User: The target is an HNH endonuclease signature motif containing protein from Streptomyces.

Target sequence: MAVYDLRVFDRMTKLFREAPCLAKGLSLPCWQWTGTINRGGYGRISIKFDDGWRPCSVHRVAYQIFIGPIPDGLELDHLCRVRHCCNPWHLEPVTKTVNIRRGLVPITFGSWWRDRTHCVNGHEYTPDTTRWTPDGKRKCRPCERIHNRASRARHKSR

Starting minibinder: MVEVDFNSGDPKERAKKVLEMIEKDPKLKEEAKVARKKWERLKDGAPDSIFNMFAYLLVKILNQ

All structures and binding effects here are predictions, and none come from measurements.

What happens with the binder substitutions F54Y and K60E?

Expert: Computed binding goes down, so the starting design remains the running best. These substitutions add a hydroxyl and reverse a charge in helix 3. Neither design settles into a reliable pose, so contacts cannot explain the difference.

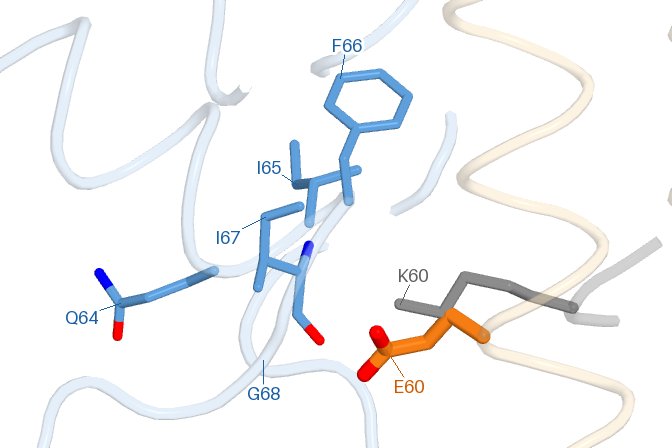
K60E near target Ile65, Phe66 and Ile67, with the old side chain gray, the new one orange and the target blue. Here and below, any dashes link polar atoms that lie close in one sampled model; the text follows the consensus of the predictions, so the two can differ.

User: What about I50V with N52D?

Expert: This variant is a better predicted binder and becomes the running best. A definite pose emerges, with the binder's Val50, in helix 3, resting against target Phe16, while nearby Asp52 has no lasting contact. The smaller hydrophobic side chain may fit well beside that ring, but either substitution could be responsible.

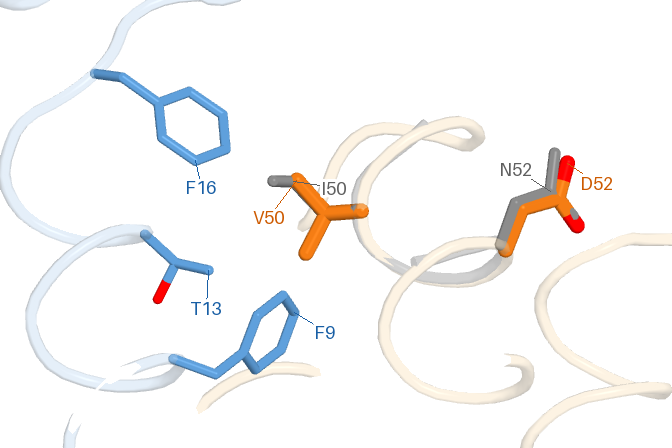
I50V and N52D near target Phe9, Thr13 and Phe16, with the old binder laid onto the new pose.

User: How do L42W and M53W fare?

Expert: The variant is less likely to bind, by the model, and is set aside. Binder Leu42, in helix 2, only grazes target Phe9 and Thr13, while Met53, in helix 3, nestles among target Phe9, Trp31, Phe66, Pro88 and Trp89. With both tryptophans, the pose becomes uncertain. A rigid double ring may not fit where flexible methionine does, though L42W could also contribute.

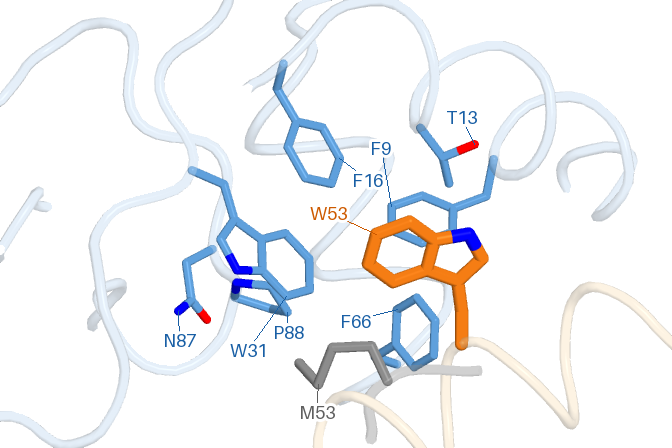
M53W near target Phe9, Trp31, Phe66 and Pro88.

User: And L57F?

Expert: Computed binding falls sharply, so leucine stays. From helix 3, binder Leu57 lies against target Asp5, Leu6, Phe9 and Ile65, and phenylalanine leaves no dependable pose. Its ring is probably too bulky for this mostly hydrophobic site.

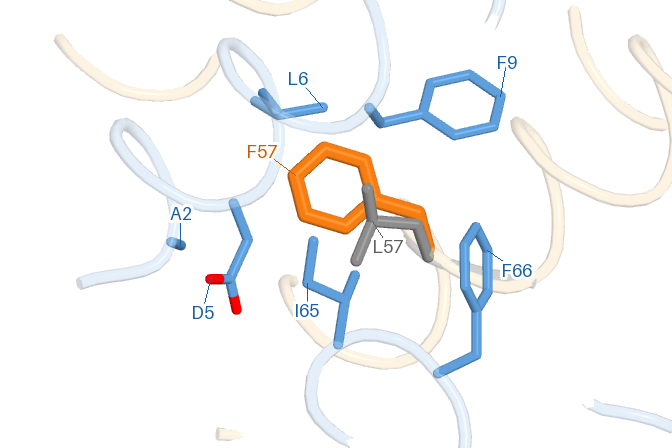
L57F near target Leu6, Phe9 and Ile65, with the variant laid onto the earlier pose.

User: What do M1L and S49N do?

Expert: They make a much poorer predicted binder, and neither is kept. Binder Met1 sits in a loop without stable target contact, but Ser49, in helix 3, hydrogen-bonds to target Glu18 and Trp31 and touches Pro29. The variant cannot be placed reliably. Asparagine may be too long to reproduce serine's bonds, although its effect is not isolated.

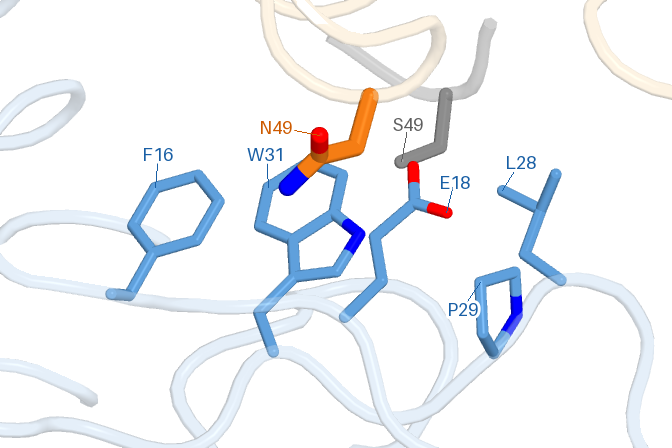
S49N near target Glu18, Pro29 and Trp31.

User: What about E31M with L57V?

Expert: By the model, this variant is far less likely to bind, and it is dropped. Binder Glu31, in helix 2, brushes target Ala2, Val3 and Leu6, and Leu57 occupies the patch around target Phe9 and Ile65. No clear pose survives. Valine branches close to the backbone, which may suit this helical site poorly, but the methionine could matter too.

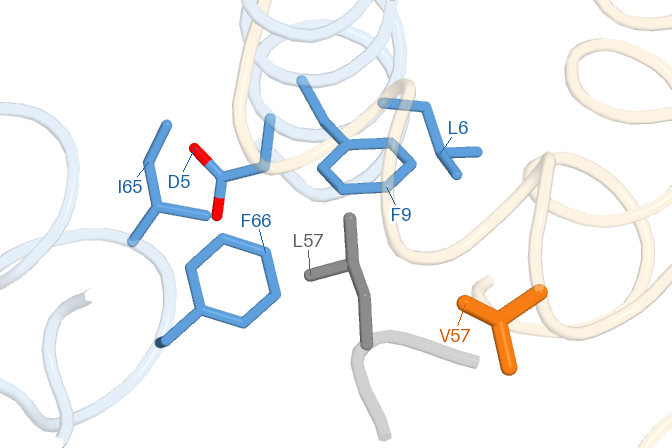
L57V near target Leu6, Phe9 and Ile65, with the variant laid onto the earlier pose.

User: And E3H with K38E?

Expert: Computed binding rises greatly, and both carry forward into the new running best. Binder position 3, in a loop, has no persistent contact before or after. In helix 2, Lys38 lies against target Arg7 and forms a salt bridge with Asp10. Glu38 instead touches target Leu6 and Asp10, bringing like charges together.

Elsewhere, binder Ala35 gains target Leu6, while Val34 loses target Val3 and Met53 loses target Phe9. These contacts do not explain the gain, and neither substitution can be credited alone.

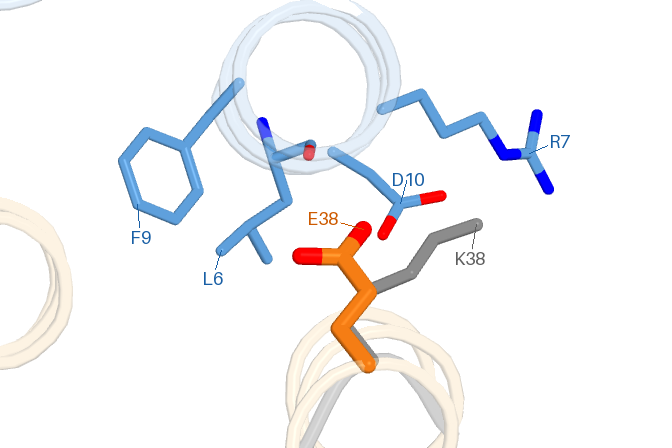
K38E near target Leu6, Arg7 and Asp10.

User: What if that position changes again, with E38M?

Expert: The result is a better predicted binder, which takes over as the running best. Binder Met38 still touches target Asp10 and trades Leu6 for Phe9. Removing the charge repulsion and placing a hydrophobic chain against the ring plausibly outweighs the contacts lost by binder Ala35, Met53 and Leu57.

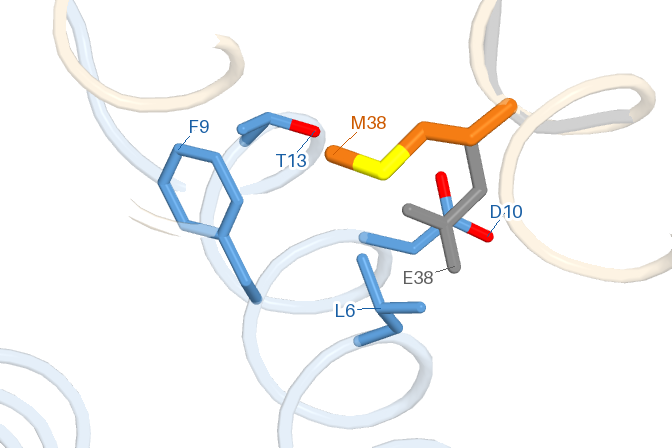
E38M near target Leu6, Phe9 and Asp10, with the old binder laid onto the new pose.

User: How does E31I do?

Expert: Computed binding is essentially unchanged, so the running best stands. Binder Glu31 now lies against target Ala2, Val3 and Leu6, and isoleucine keeps Ala2 and Val3. The pose shifts, with binder Phe54 moving from target Phe9 to Leu6, and Ile61 losing target Leu6. The negative charge appears dispensable here.

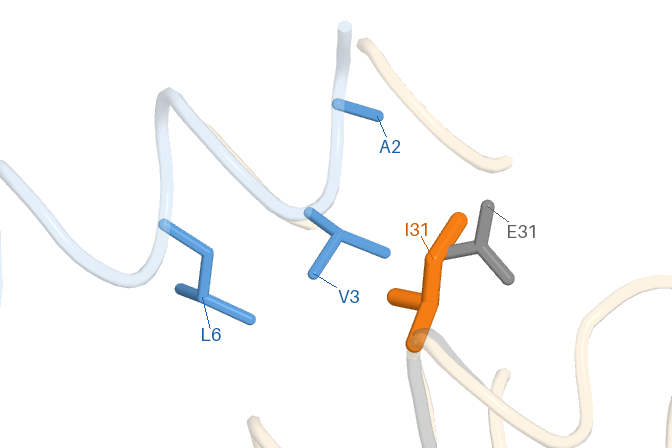
E31I near target Ala2, Val3 and Leu6, with the old binder laid onto the new pose.

User: What about F6L and S49R?

Expert: This is a far poorer predicted binder and is not kept. Binder position 6, in a loop, makes no steady contact either way. Arg49 leans on target Trp31 but loses serine's hydrogen bonds to Glu18 and Trp31, and binder Lys60 loses its bond to the backbone of target Phe66. Arginine may be too large for serine's site, though F6L could also affect the binder's fold.

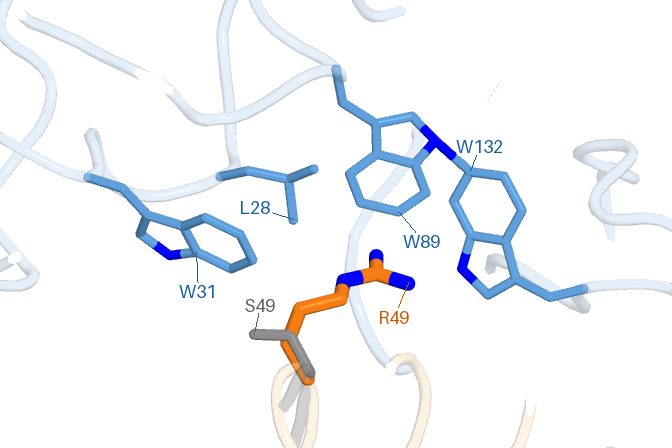
S49R near target Leu28, Trp31 and Trp89, with the old binder laid onto the new pose.

User: And R41A with L57I?

Expert: Computed binding drops steeply, and both are discarded. Binder Arg41, in helix 2, forms a salt bridge with target Asp10 and hydrogen-bonds to its backbone and to Thr13, despite lying against the like-charged Lys14. Binder Leu57 touches target Leu6, Phe9, Ile65 and Phe66. The variant has no trustworthy pose. Alanine cannot make arginine's bonds, and isoleucine branches early like valine, so either could be costly.

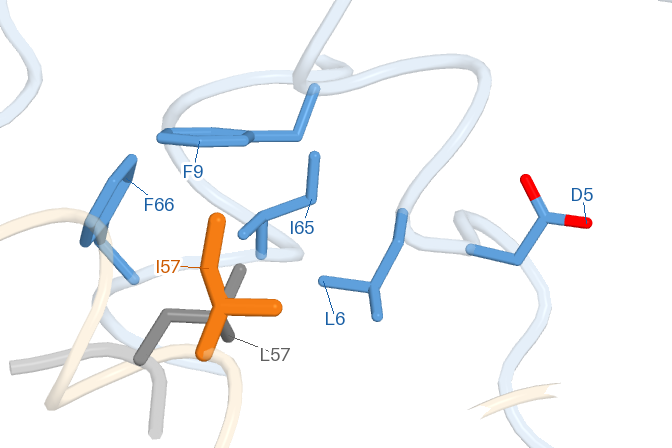
L57I near target Leu6, Phe9, Ile65 and Phe66.

User: What happens with E30I and V34P?

Expert: The model makes this variant less likely to bind, so the running best holds. Both sit in the binder's helix 2. Position 30 skims target Val3 either way, while Pro34 keeps valine's contact with target Leu6 but loses Arg7. The pose moves, and binder Glu31 and Leu57 lose target Ala2 and Phe66, respectively. Proline may distort the helix, though E30I is not ruled out.

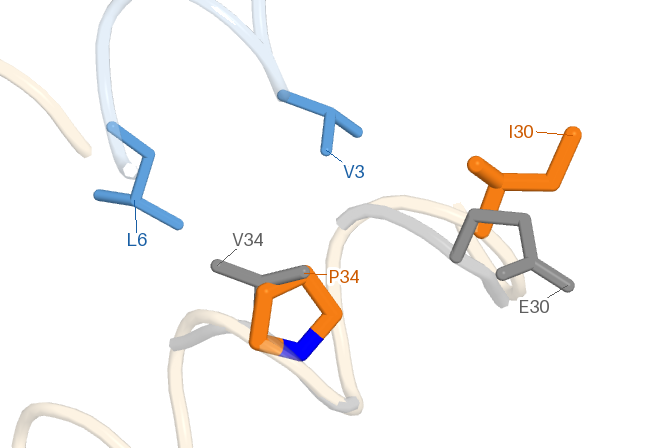
V34P and E30I near target Val3 and Leu6, with the old binder laid onto the new pose.

User: How about N7W with P47H?

Expert: Computed binding goes down a long way, and neither is retained. Both are in binder loops, and position 7 has no stable contact before or after. Pro47 rests on target Glu18, while histidine adds a hydrogen bond to it and reaches Pro29. However, the pose shifts, separating binder Tyr56 from target Trp89 and breaking Lys60's bond to target Phe66. The local gain may come at the expense of the wider fit, with either substitution a possible cause.

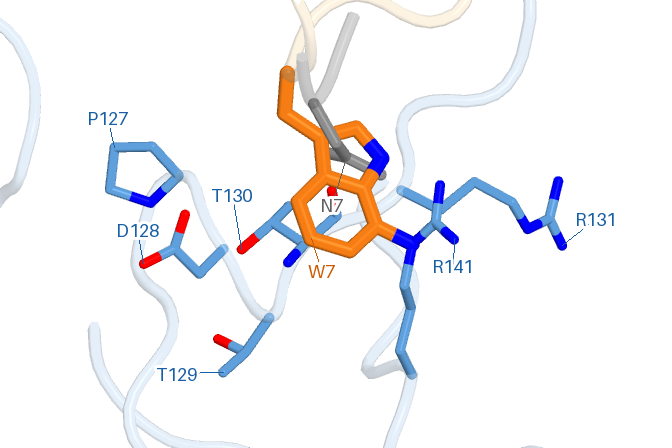
N7W near target Pro127, Asp128 and Arg131, with the old binder laid onto the new pose.

User: And E31R?

Expert: It gives a much poorer predicted binder, so glutamate stays. Binder Arg31 only brushes target Leu6, giving up Ala2 and Val3. Since neutral isoleucine is tolerated, the trouble is probably arginine's length or positive charge.

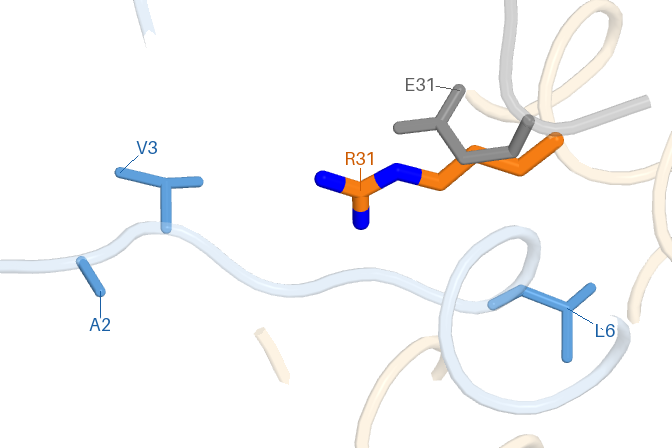
E31R near target Ala2, Val3 and Leu6.

User: What does S49D do?

Expert: By the model, the variant is much less likely to bind, and serine is retained. Binder Asp49 holds none of serine's contacts with target Glu18, Pro29 and Trp31. The pose shifts, and binder Leu57 loses target Phe66. Repulsion from Glu18 may contribute, but the asparagine and arginine variants suggest a broader preference for serine's compact hydroxyl.

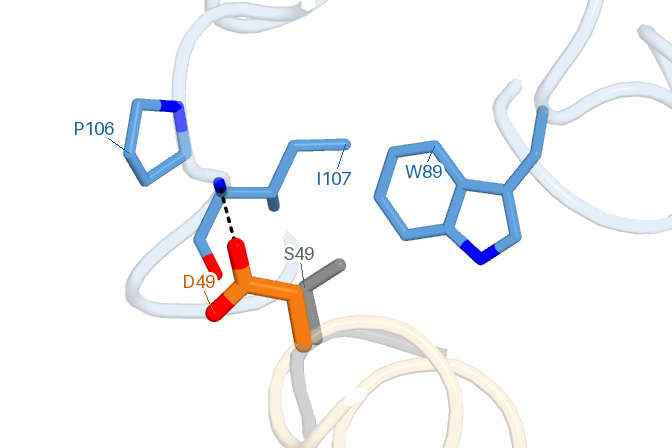
S49D near target Trp89, Pro106 and Ile107, with the old binder laid onto the new pose.

User: What about N7F with V34G?

Expert: Computed binding is far lower, and the pair is left behind. Binder position 7 still has no lasting contact. Where Val34 meets target Leu6 and Arg7, glycine scarcely reaches Leu6. As the pose shifts, binder Glu31 loses target Ala2 and Ile61 loses target Leu6. Glycine removes packing and, like proline, may unsettle the helix, although N7F could share the cost.

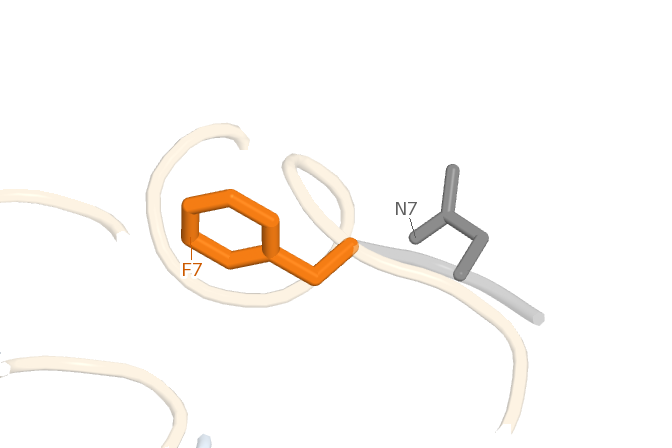
N7F, with the old binder laid onto the new pose and no target residue close enough to draw.

User: And L57A?

Expert: This variant is about as likely to bind, by the model, so the running best keeps leucine. Binder Ala57 gives up target Phe9 and Ile65 and only lightly touches Met1, Leu6 and Phe66. Some other contacts go too, but binder Ser49, Leu58 and Ile61 gain target Leu28, Leu6 and Met1, respectively, which may compensate. The site seems to tolerate empty space better than an ill-fitting shape.

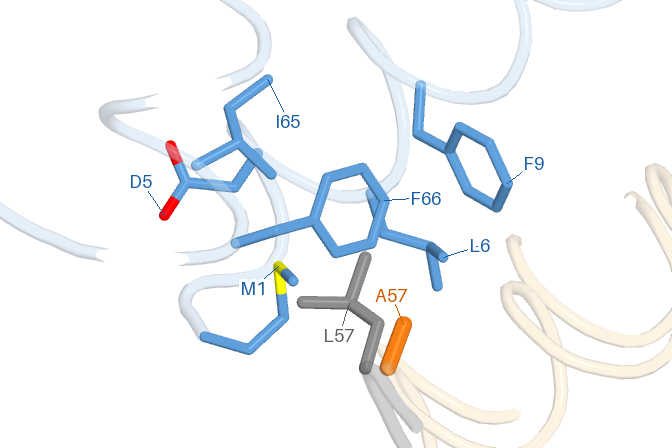
L57A near target Met1, Leu6, Phe9 and Phe66.

User: How does M38L fare?

Expert: Computed binding stays about level, and methionine remains. Binder Leu38 touches the same target residues, Phe9 and Asp10. Binder Ala35, Met53 and Leu57 regain target Leu6, Phe9 and Asp5, respectively, without a clear benefit. Either hydrophobic side chain appears to suit this spot.

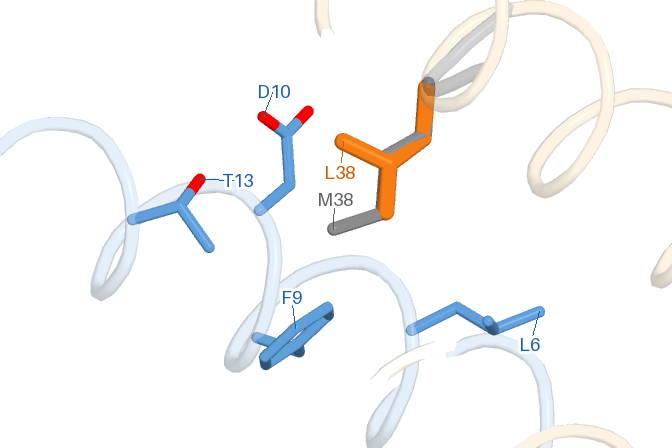
M38L near target Phe9 and Asp10, with the old binder laid onto the new pose.

User: Which design is best overall, and what does this target want?

Expert: The best carries E3H, K38M, I50V and N52D. It is a far better predicted binder than the start, with a confidently modelled interface.

Final sequence: MVHVDFNSGDPKERAKKVLEMIEKDPKLKEEAKVARKMWERLKDGAPDSVFDMFAYLLVKILNQ

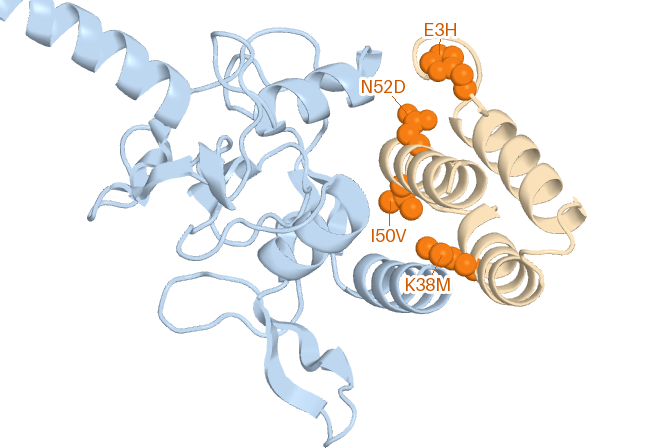
The whole final complex, with the target pale blue, the binder pale orange and side chains that differ from the start as orange spheres.

The predictions favor binder helices 2 and 3 covering a largely hydrophobic face of the target. In helix 2, they favor glutamate or isoleucine at 31 against target Ala2 and Val3, valine at 34 against target Leu6, and methionine or leucine at 38 against target Phe9. In helix 3, Val50 meets target Phe16, Phe54 meets target Phe9, and Ile61 meets target Ala2 and Leu6. Binder Met53 and Tyr56 cover target Phe66 and Trp89, and position 57 accepts leucine or alanine.

Polar contacts complete the modelled interface: binder Ser49 with target Glu18 and Trp31, Arg41 with target Asp10 and Thr13, and Lys60 with the backbone of target Ile65 and Phe66.

The predictions most clearly disfavor aspartate at 49, phenylalanine at 57 and arginine at 31, and they rate glutamate below methionine at 38. Paired substitutions also caution, less certainly, against asparagine or arginine at 49, valine or isoleucine at 57, proline or glycine at 34, tryptophan at 42 or 53, histidine at 47, aromatic residues at 7, and removing Arg41.